The starting design is a 93-residue minibinder that sets two strands and two helices against its target, the 52 kDa repressor of the inhibitor of the protein kinase-like isoform X2 from Galerucinae.

Target sequence, possibly a single domain: MVFKCCVNGCNNYNKDAQMHIFPKDRALYDIWINKIDREDLKVKPMDRVRKSYRICTIHFGSKARYVGLRNKSTLKCDAIPSLFPNTVHRREG

Starting binder: HEIRLTVDGPKFLQILIIRFKKSGRVILIVDFYNYYGGEPDPTDRDTEEFNSVDELIRFLKSQIRRLKRLGSKDEVQIEFRRLLERGLNALNQ

Folding the sequences together gives this model.
Amino acid sequence: MVFKCCVNGCNNYNKDAQMHIFPKDRALYDIWINKIDREDLKVKPMDRVRKSYRICTIHFGSKARYVGLRNKSTLKCDAIPSLFPNTVHRREG
Amino acid sequence: HEIRLTVDGPKFLQILIIRFKKSGRVILIVDFYNYYGGEPDPTDRDTEEFNSVDELIRFLKSQIRRLKRLGSKDEVQIEFRRLLERGLNALNQ
């Protein structure tokens, strides 16, 4: 199955980067949804998003991941995406 | 016929399964599952296939060196390396 990373401004597919399912825990799921900040995802049921959408590894800092074999990573249980395109242009002053 | 090795850590939920196919091919399956975390993505299993046990041994040695160079102090990360070391030890018996 082919997944494109759900982060706006990210053009990675599962052939380009490892993909991660959204968490099952409702509280952590809501944090991820708010960080990704896509209106179309915010209105979807959690089970629909978990089935159809993924976020790639590049949006997680090294402290959010365990290093696996080769280029694979496993997210920690409390991992939160924190690295997004276009955050720099928000700075004023 | 098939030879199977399973290695478990005391605080580590990841199960390392090593299988030998009749043809001499070997499959390494690493289930890097975080007990405190979210559900693992079934499309993101760490599976590696090798043409021989010698290839698997060389691969494990290289991954163990890489993980040692990381120098992580995280307990789960250390136990993962030790899991691989135990698997390598069992293959050399």

All structures and binding effects here are computational predictions, not measurements. Binder strands 3 and 4 and helices 1 and 2 gather around the target stretch from Tyr66 to Cys77, while binder Glu39 pairs with target Lys24. Below, residues belong to the binder unless assigned to the target. Each variant is compared with the parent sequence, the best design so far.

F80P replaces a helix 2 phenylalanine that rests on target Gly68 and Leu69. Against the parent sequence, it likely loses heavily on binding. No reliable bound structure emerges, plausibly because proline both removes the ring and disrupts the helix.

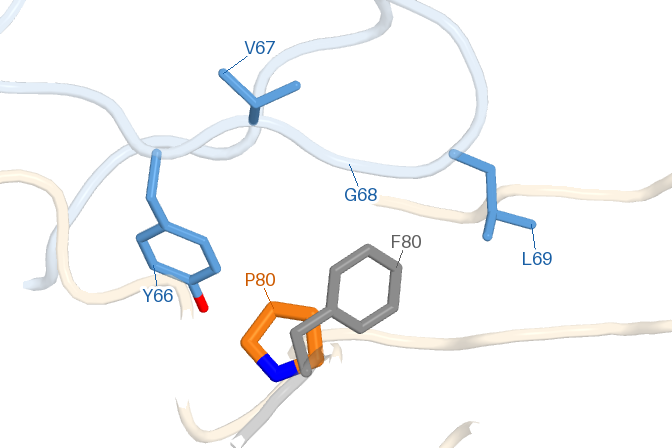
F80P beside target Tyr66 to Leu69, with the old side chain gray, the new one orange and target residues blue. Here and below, any dashes link polar atoms that lie close in one sampled model; the discussion ignores those that don't recur across predictions.

D46Q changes a strand 4 aspartate lying against target Leu69 and Lys72. Owing to this mutation, the complex is predicted to strengthen, and the variant becomes the parent sequence. Gln46 hydrogen-bonds to target Thr74 and the backbone of target Leu69. Its longer side chain probably reaches partners that aspartate cannot.

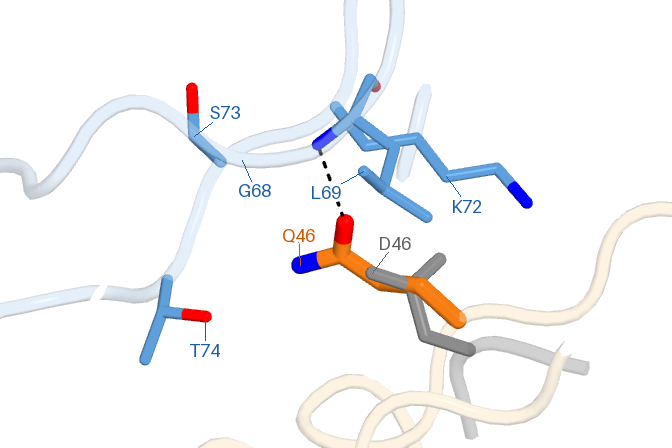
D46Q with target Leu69, Lys72 and Thr74.

N34Y+D41M+F59W alters Asn34 in strand 3, bonded to the target Leu75 backbone; Asp41 in strand 4, grazing target Ile21; and Phe59 in helix 1, against target Leu69 and Arg70. This variant is expected to lose much of its affinity. It cannot be placed on the target with confidence, so no single mutation can be blamed.

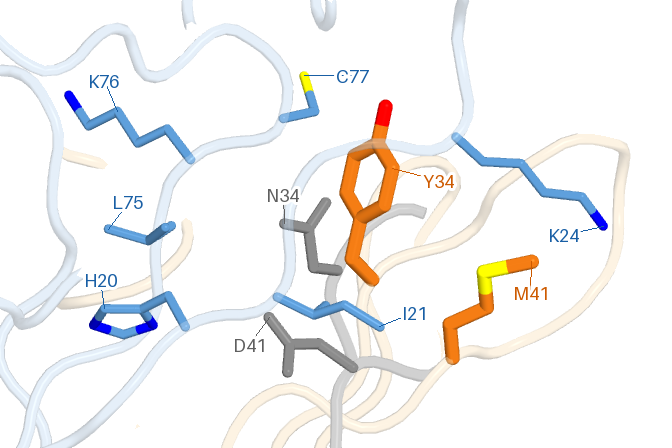
N34Y and D41M, laid onto the earlier pose, near target Ile21, Lys24 and Leu75.

V30P swaps a strand 3 valine that contacts target Leu69. It is thought to leave the binder about as able to bind, and is not kept. Pro30 retains the contact, while the binder shifts and gains backbone hydrogen bonds to target Met19 and Ile21. These may offset proline's usual cost in a strand.

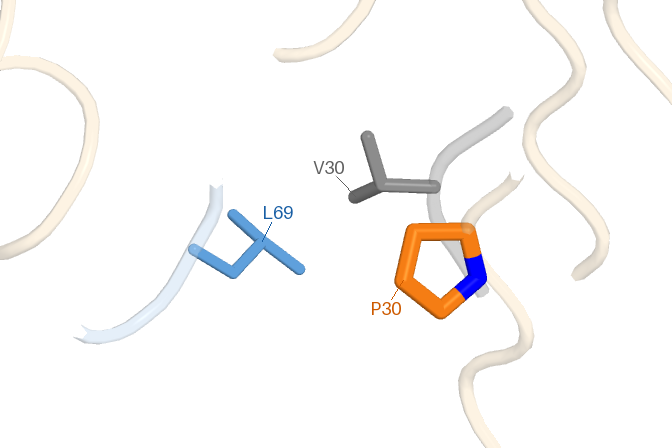
V30P beside target Leu69.

E48I replaces a strand 4 glutamate that forms a salt bridge with target Arg70. Checked in silico, it looks like a wash, and Glu48 stays. Isoleucine lies against target Leu69 and Arg70, so nonpolar contact may make up for the missing charge pair.

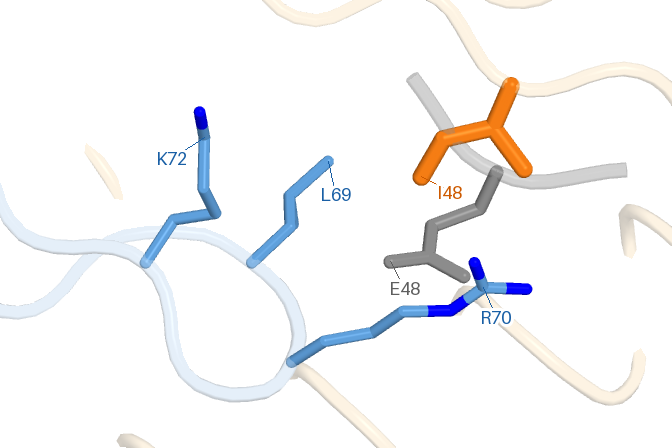
E48I with target Leu69, Arg70 and Lys72.

Y36R+E48K+F50W changes Tyr36 in strand 3, which touches target Pro23, along with Glu48 and its strand neighbor Phe50, which skims target Arg70. Under these mutations, the modelled interface becomes weaker. Arg36 reaches more of the target and Trp50 finds no lasting partner. Lys48 puts a positive charge beside target Arg70, and since neutral isoleucine is tolerated there, repulsion is a reasonable but unisolated suspect.

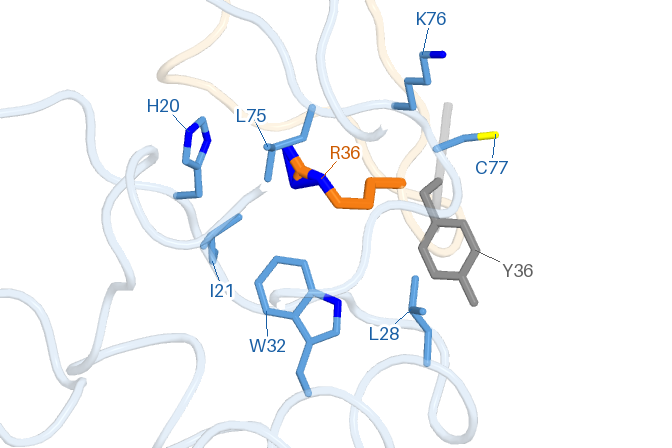
Y36R among target Leu28, Leu75 and Cys77.

Q77N shortens a helix 2 glutamine that contacts target Tyr66 and Val67 and hydrogen-bonds to the latter's backbone. Against the parent sequence, it likely loses by a wide margin. Asn77 keeps the bond but no longer touches target Tyr66, and Tyr36 and Leu84 lose contacts too. Glutamine's length seems to matter for seating the binder.

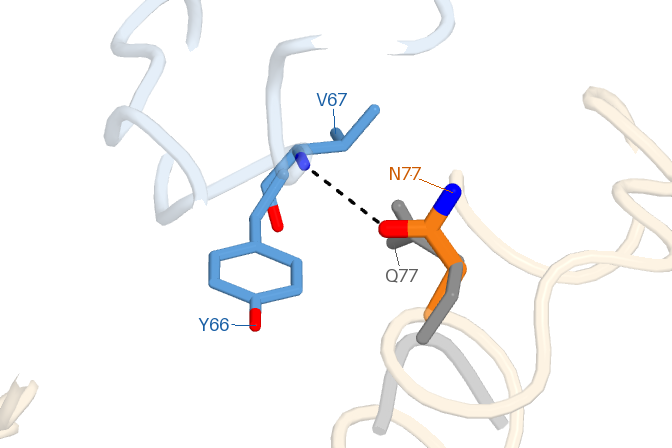
Q77N beside target Tyr66 and Val67.

G37N+P42F+T43Q changes loop Gly37 and strand 4 Pro42, neither in regular contact, and Thr43, which brushes target Gln18 to His20. Owing to these mutations, the computed complex strengthens greatly, and all three are carried forward. Asn37 hydrogen-bonds to target Asp25, while Phe42 and Gln43 only graze target Ile21. Elsewhere, Tyr36 bonds to the target Cys77 backbone, and binder Leu28 meets target Leu69. The gain may be partly indirect, and no mutation earns sole credit.

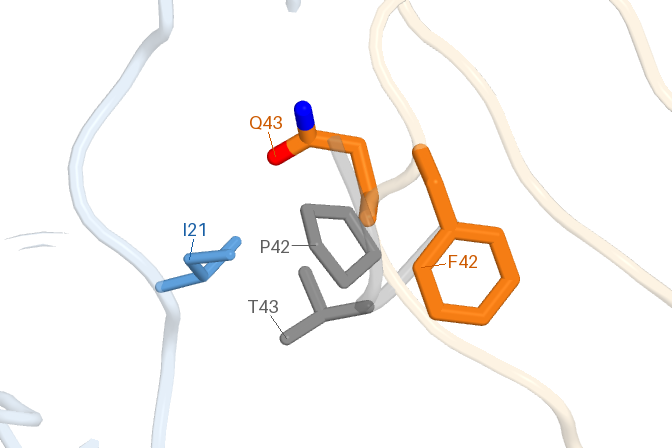
P42F and T43Q near target Ile21, with the old binder laid onto the new pose.

Q77F puts a ring in place of the glutamine that holds target Tyr66 and Val67. The variant is predicted to lose affinity sharply. Phe77 still touches target Val67 but cannot hydrogen-bond to its backbone. Taken with Q77N, this suggests the site needs both reach and a polar tip.

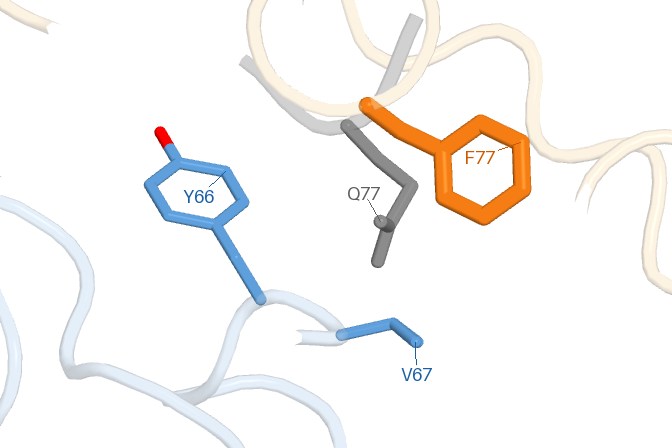
Q77F beside target Tyr66 and Val67.

D41W replaces an aspartate that now bonds to the target Lys24 backbone and forms a salt bridge with target Arg50. The model leaves this binder far less able to bind. Trp41 leans on target Lys24 but makes neither polar interaction, so bulk appears a poor substitute for carboxylate at this basic patch.

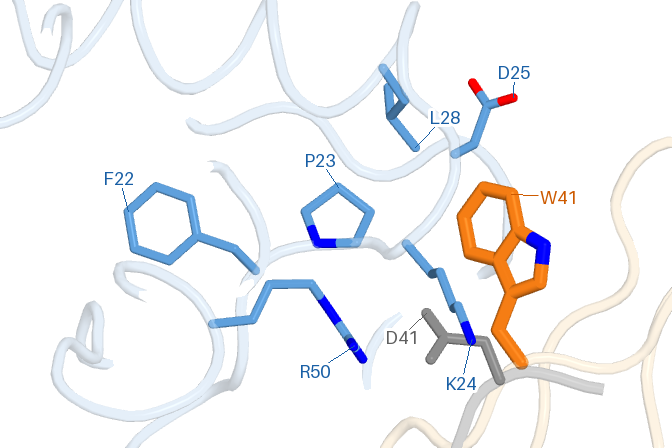
D41W with target Lys24, Asp25 and Arg50.

K11I+V76L+Q77F changes loop Lys11, against target Cys77, and helix 2 Val76, against target Tyr66, along with the backbone-binding Gln77. Checked in silico, it looks like a major downgrade. Ile11 only skims target Tyr66, Leu76 keeps its contact, and Phe77 again lacks the hydrogen bond. Q77F alone could account for the loss, leaving the other mutations hard to judge.

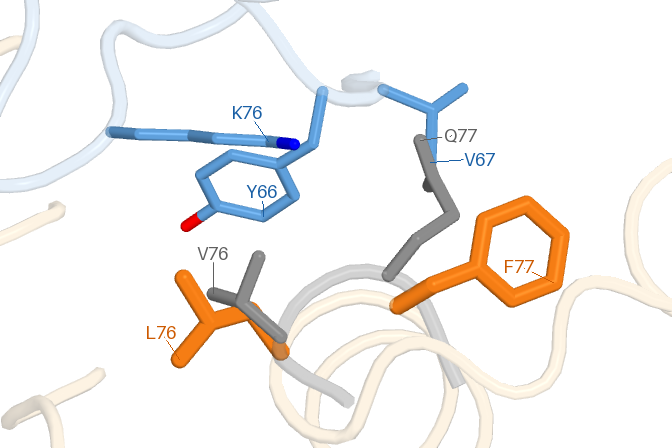
V76L and Q77F near target Tyr66, Val67 and Lys76.

N51K changes a loop asparagine with no persistent target contact. Under this mutation, the interface is expected to become neither stronger nor weaker, and the parent sequence stands. Lysine also finds no partner, which probably explains the tie.

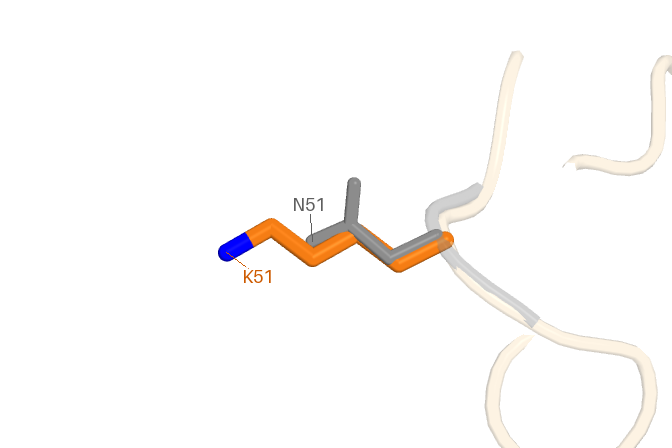
N51K, with no target residue close enough to draw.

F59W+R66H+F80N changes both phenylalanines that contact target Leu69, plus helix 1 Arg66, now bonded to target Asn71. Against the parent sequence, it likely loses badly on binding. Trp59 keeps its partners, His66 keeps the bond, and Asn80 trades packing for a bond to the target Val67 backbone. Losing the Phe80 ring is a plausible cause, consistent with F80P, though F59W has also appeared in another large predicted loss.

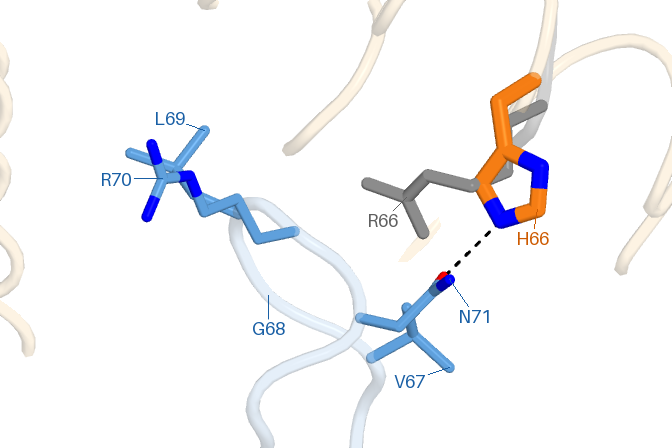
R66H beside target Val67 to Asn71.

Q46N shortens the glutamine that bonds to target Thr74 and the target Leu69 backbone. Owing to this mutation, the predicted complex weakens severely. Asn46 makes neither bond and scarcely reaches target Leu69 and Lys72. Both aspartate and asparagine fall short here, which points to length rather than simple removal of charge.

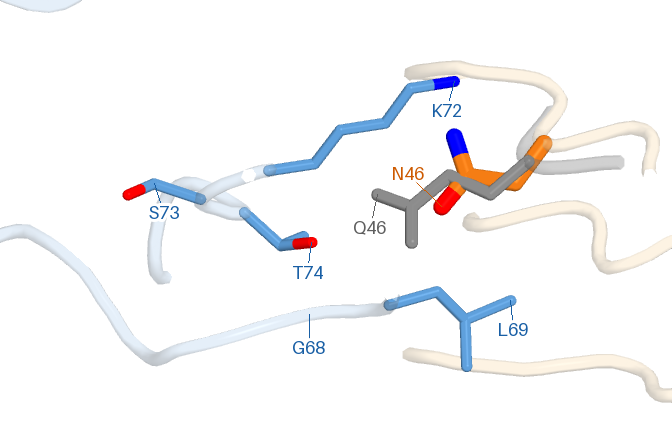
Q46N with target Leu69, Lys72 and Thr74.

N37G+L70F+L84H removes the asparagine bonded to target Asp25 and replaces leucines in helices 1 and 2 that touch target Val67 and Leu69, respectively. The variant is expected to lose a great deal of affinity. Gly37 hardly meets target Asp25, and neither Phe70 nor His84 holds a contact. Any of these losses could contribute.

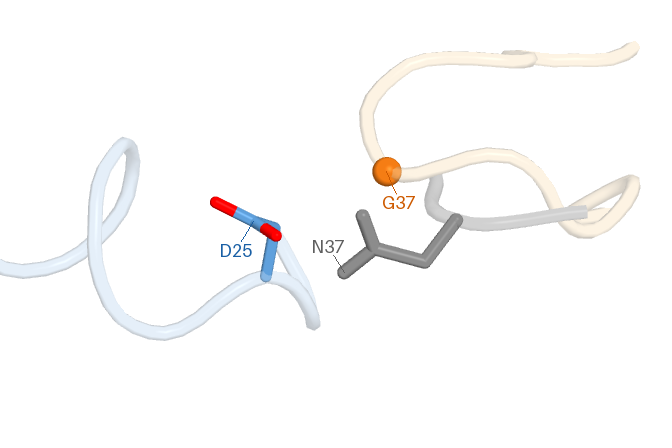
N37G beside target Asp25.

F32Y+Y36F+L67F alters strand 3 Phe32, against target Tyr66 and Thr74; Tyr36, bonded to the target Cys77 backbone; and helix 1 Leu67, against target Val67. The prediction leaves the binder less able to bind. Tyr32 adds contacts with target Gly68 and Lys72, and Phe67 keeps its partner, but Phe36 loses the hydrogen bond and target Pro23. The missing hydroxyl may matter, though it is not tested alone.

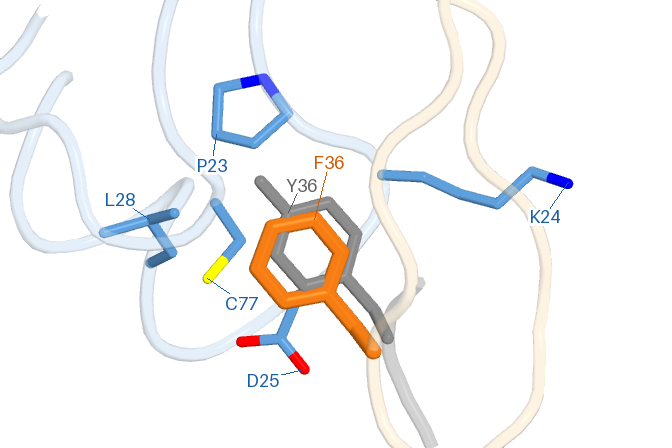
Y36F among target Pro23, Asp25, Leu28 and Cys77.

V26A trims a strand 3 valine that makes no sustained target contact. Checked in silico, it looks like an upgrade, and it is kept. Ala26 also stays off the target. Elsewhere, Phe42 settles on target Ile21 and Asp74 bonds to target Tyr66, while some contacts lapse, including the bond from Gln46 to target Thr74. An indirect adjustment is possible, but the contacts do not clearly explain the gain.

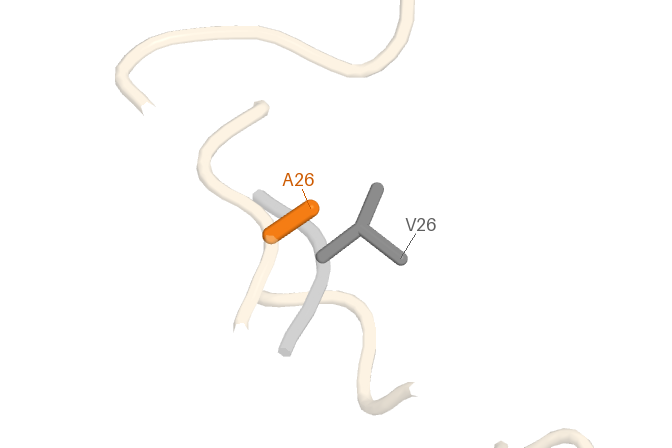
V26A, with no target residue near enough to show.

The best design carries V26A+G37N+P42F+T43Q+D46Q. Its interface is modelled with confidence, and it is predicted to bind far better than the start.

Final binder: HEIRLTVDGPKFLQILIIRFKKSGRAILIVDFYNYYNGEPDFQDRQTEEFNSVDELIRFLKSQIRRLKRLGSKDEVQIEFRRLLERGLNALNQ

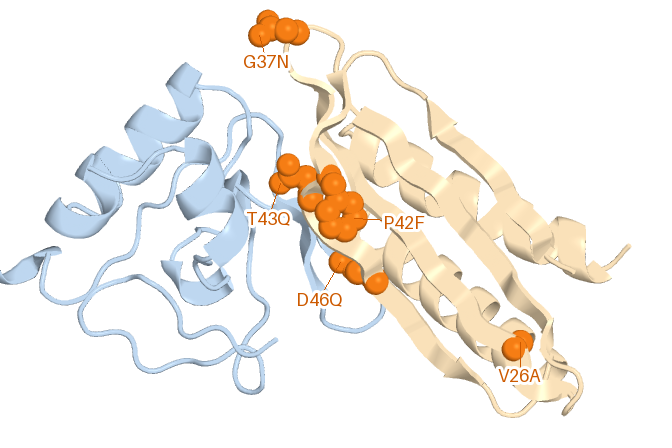
The whole final complex, with the target pale blue, the binder pale orange and side chains that differ from the start as orange spheres.

For this target, the predictions favor nonpolar cover over its Tyr66 to Leu69 strand, combined with hydrogen bonds to that strand's backbone. Binder Leu28, Leu67, Leu70, Val76, Phe80 and Leu84 supply the cover, and glutamines at 46 and 77 have the reach for the bonds. At the neighboring patch, they favor Asp41 facing target Lys24 and Arg50. Tyr36 and the Asn37, Phe42 and Gln43 set are also favored, on evidence from combined mutations only. Away from the interface, alanine is preferred to valine at 26, while position 48 accepts glutamate or isoleucine. The changes to avoid are shortening Gln46 or Gln77, placing a bulky ring at 41 or 77, putting proline at 80 and, less certainly, setting a positive charge beside target Arg70.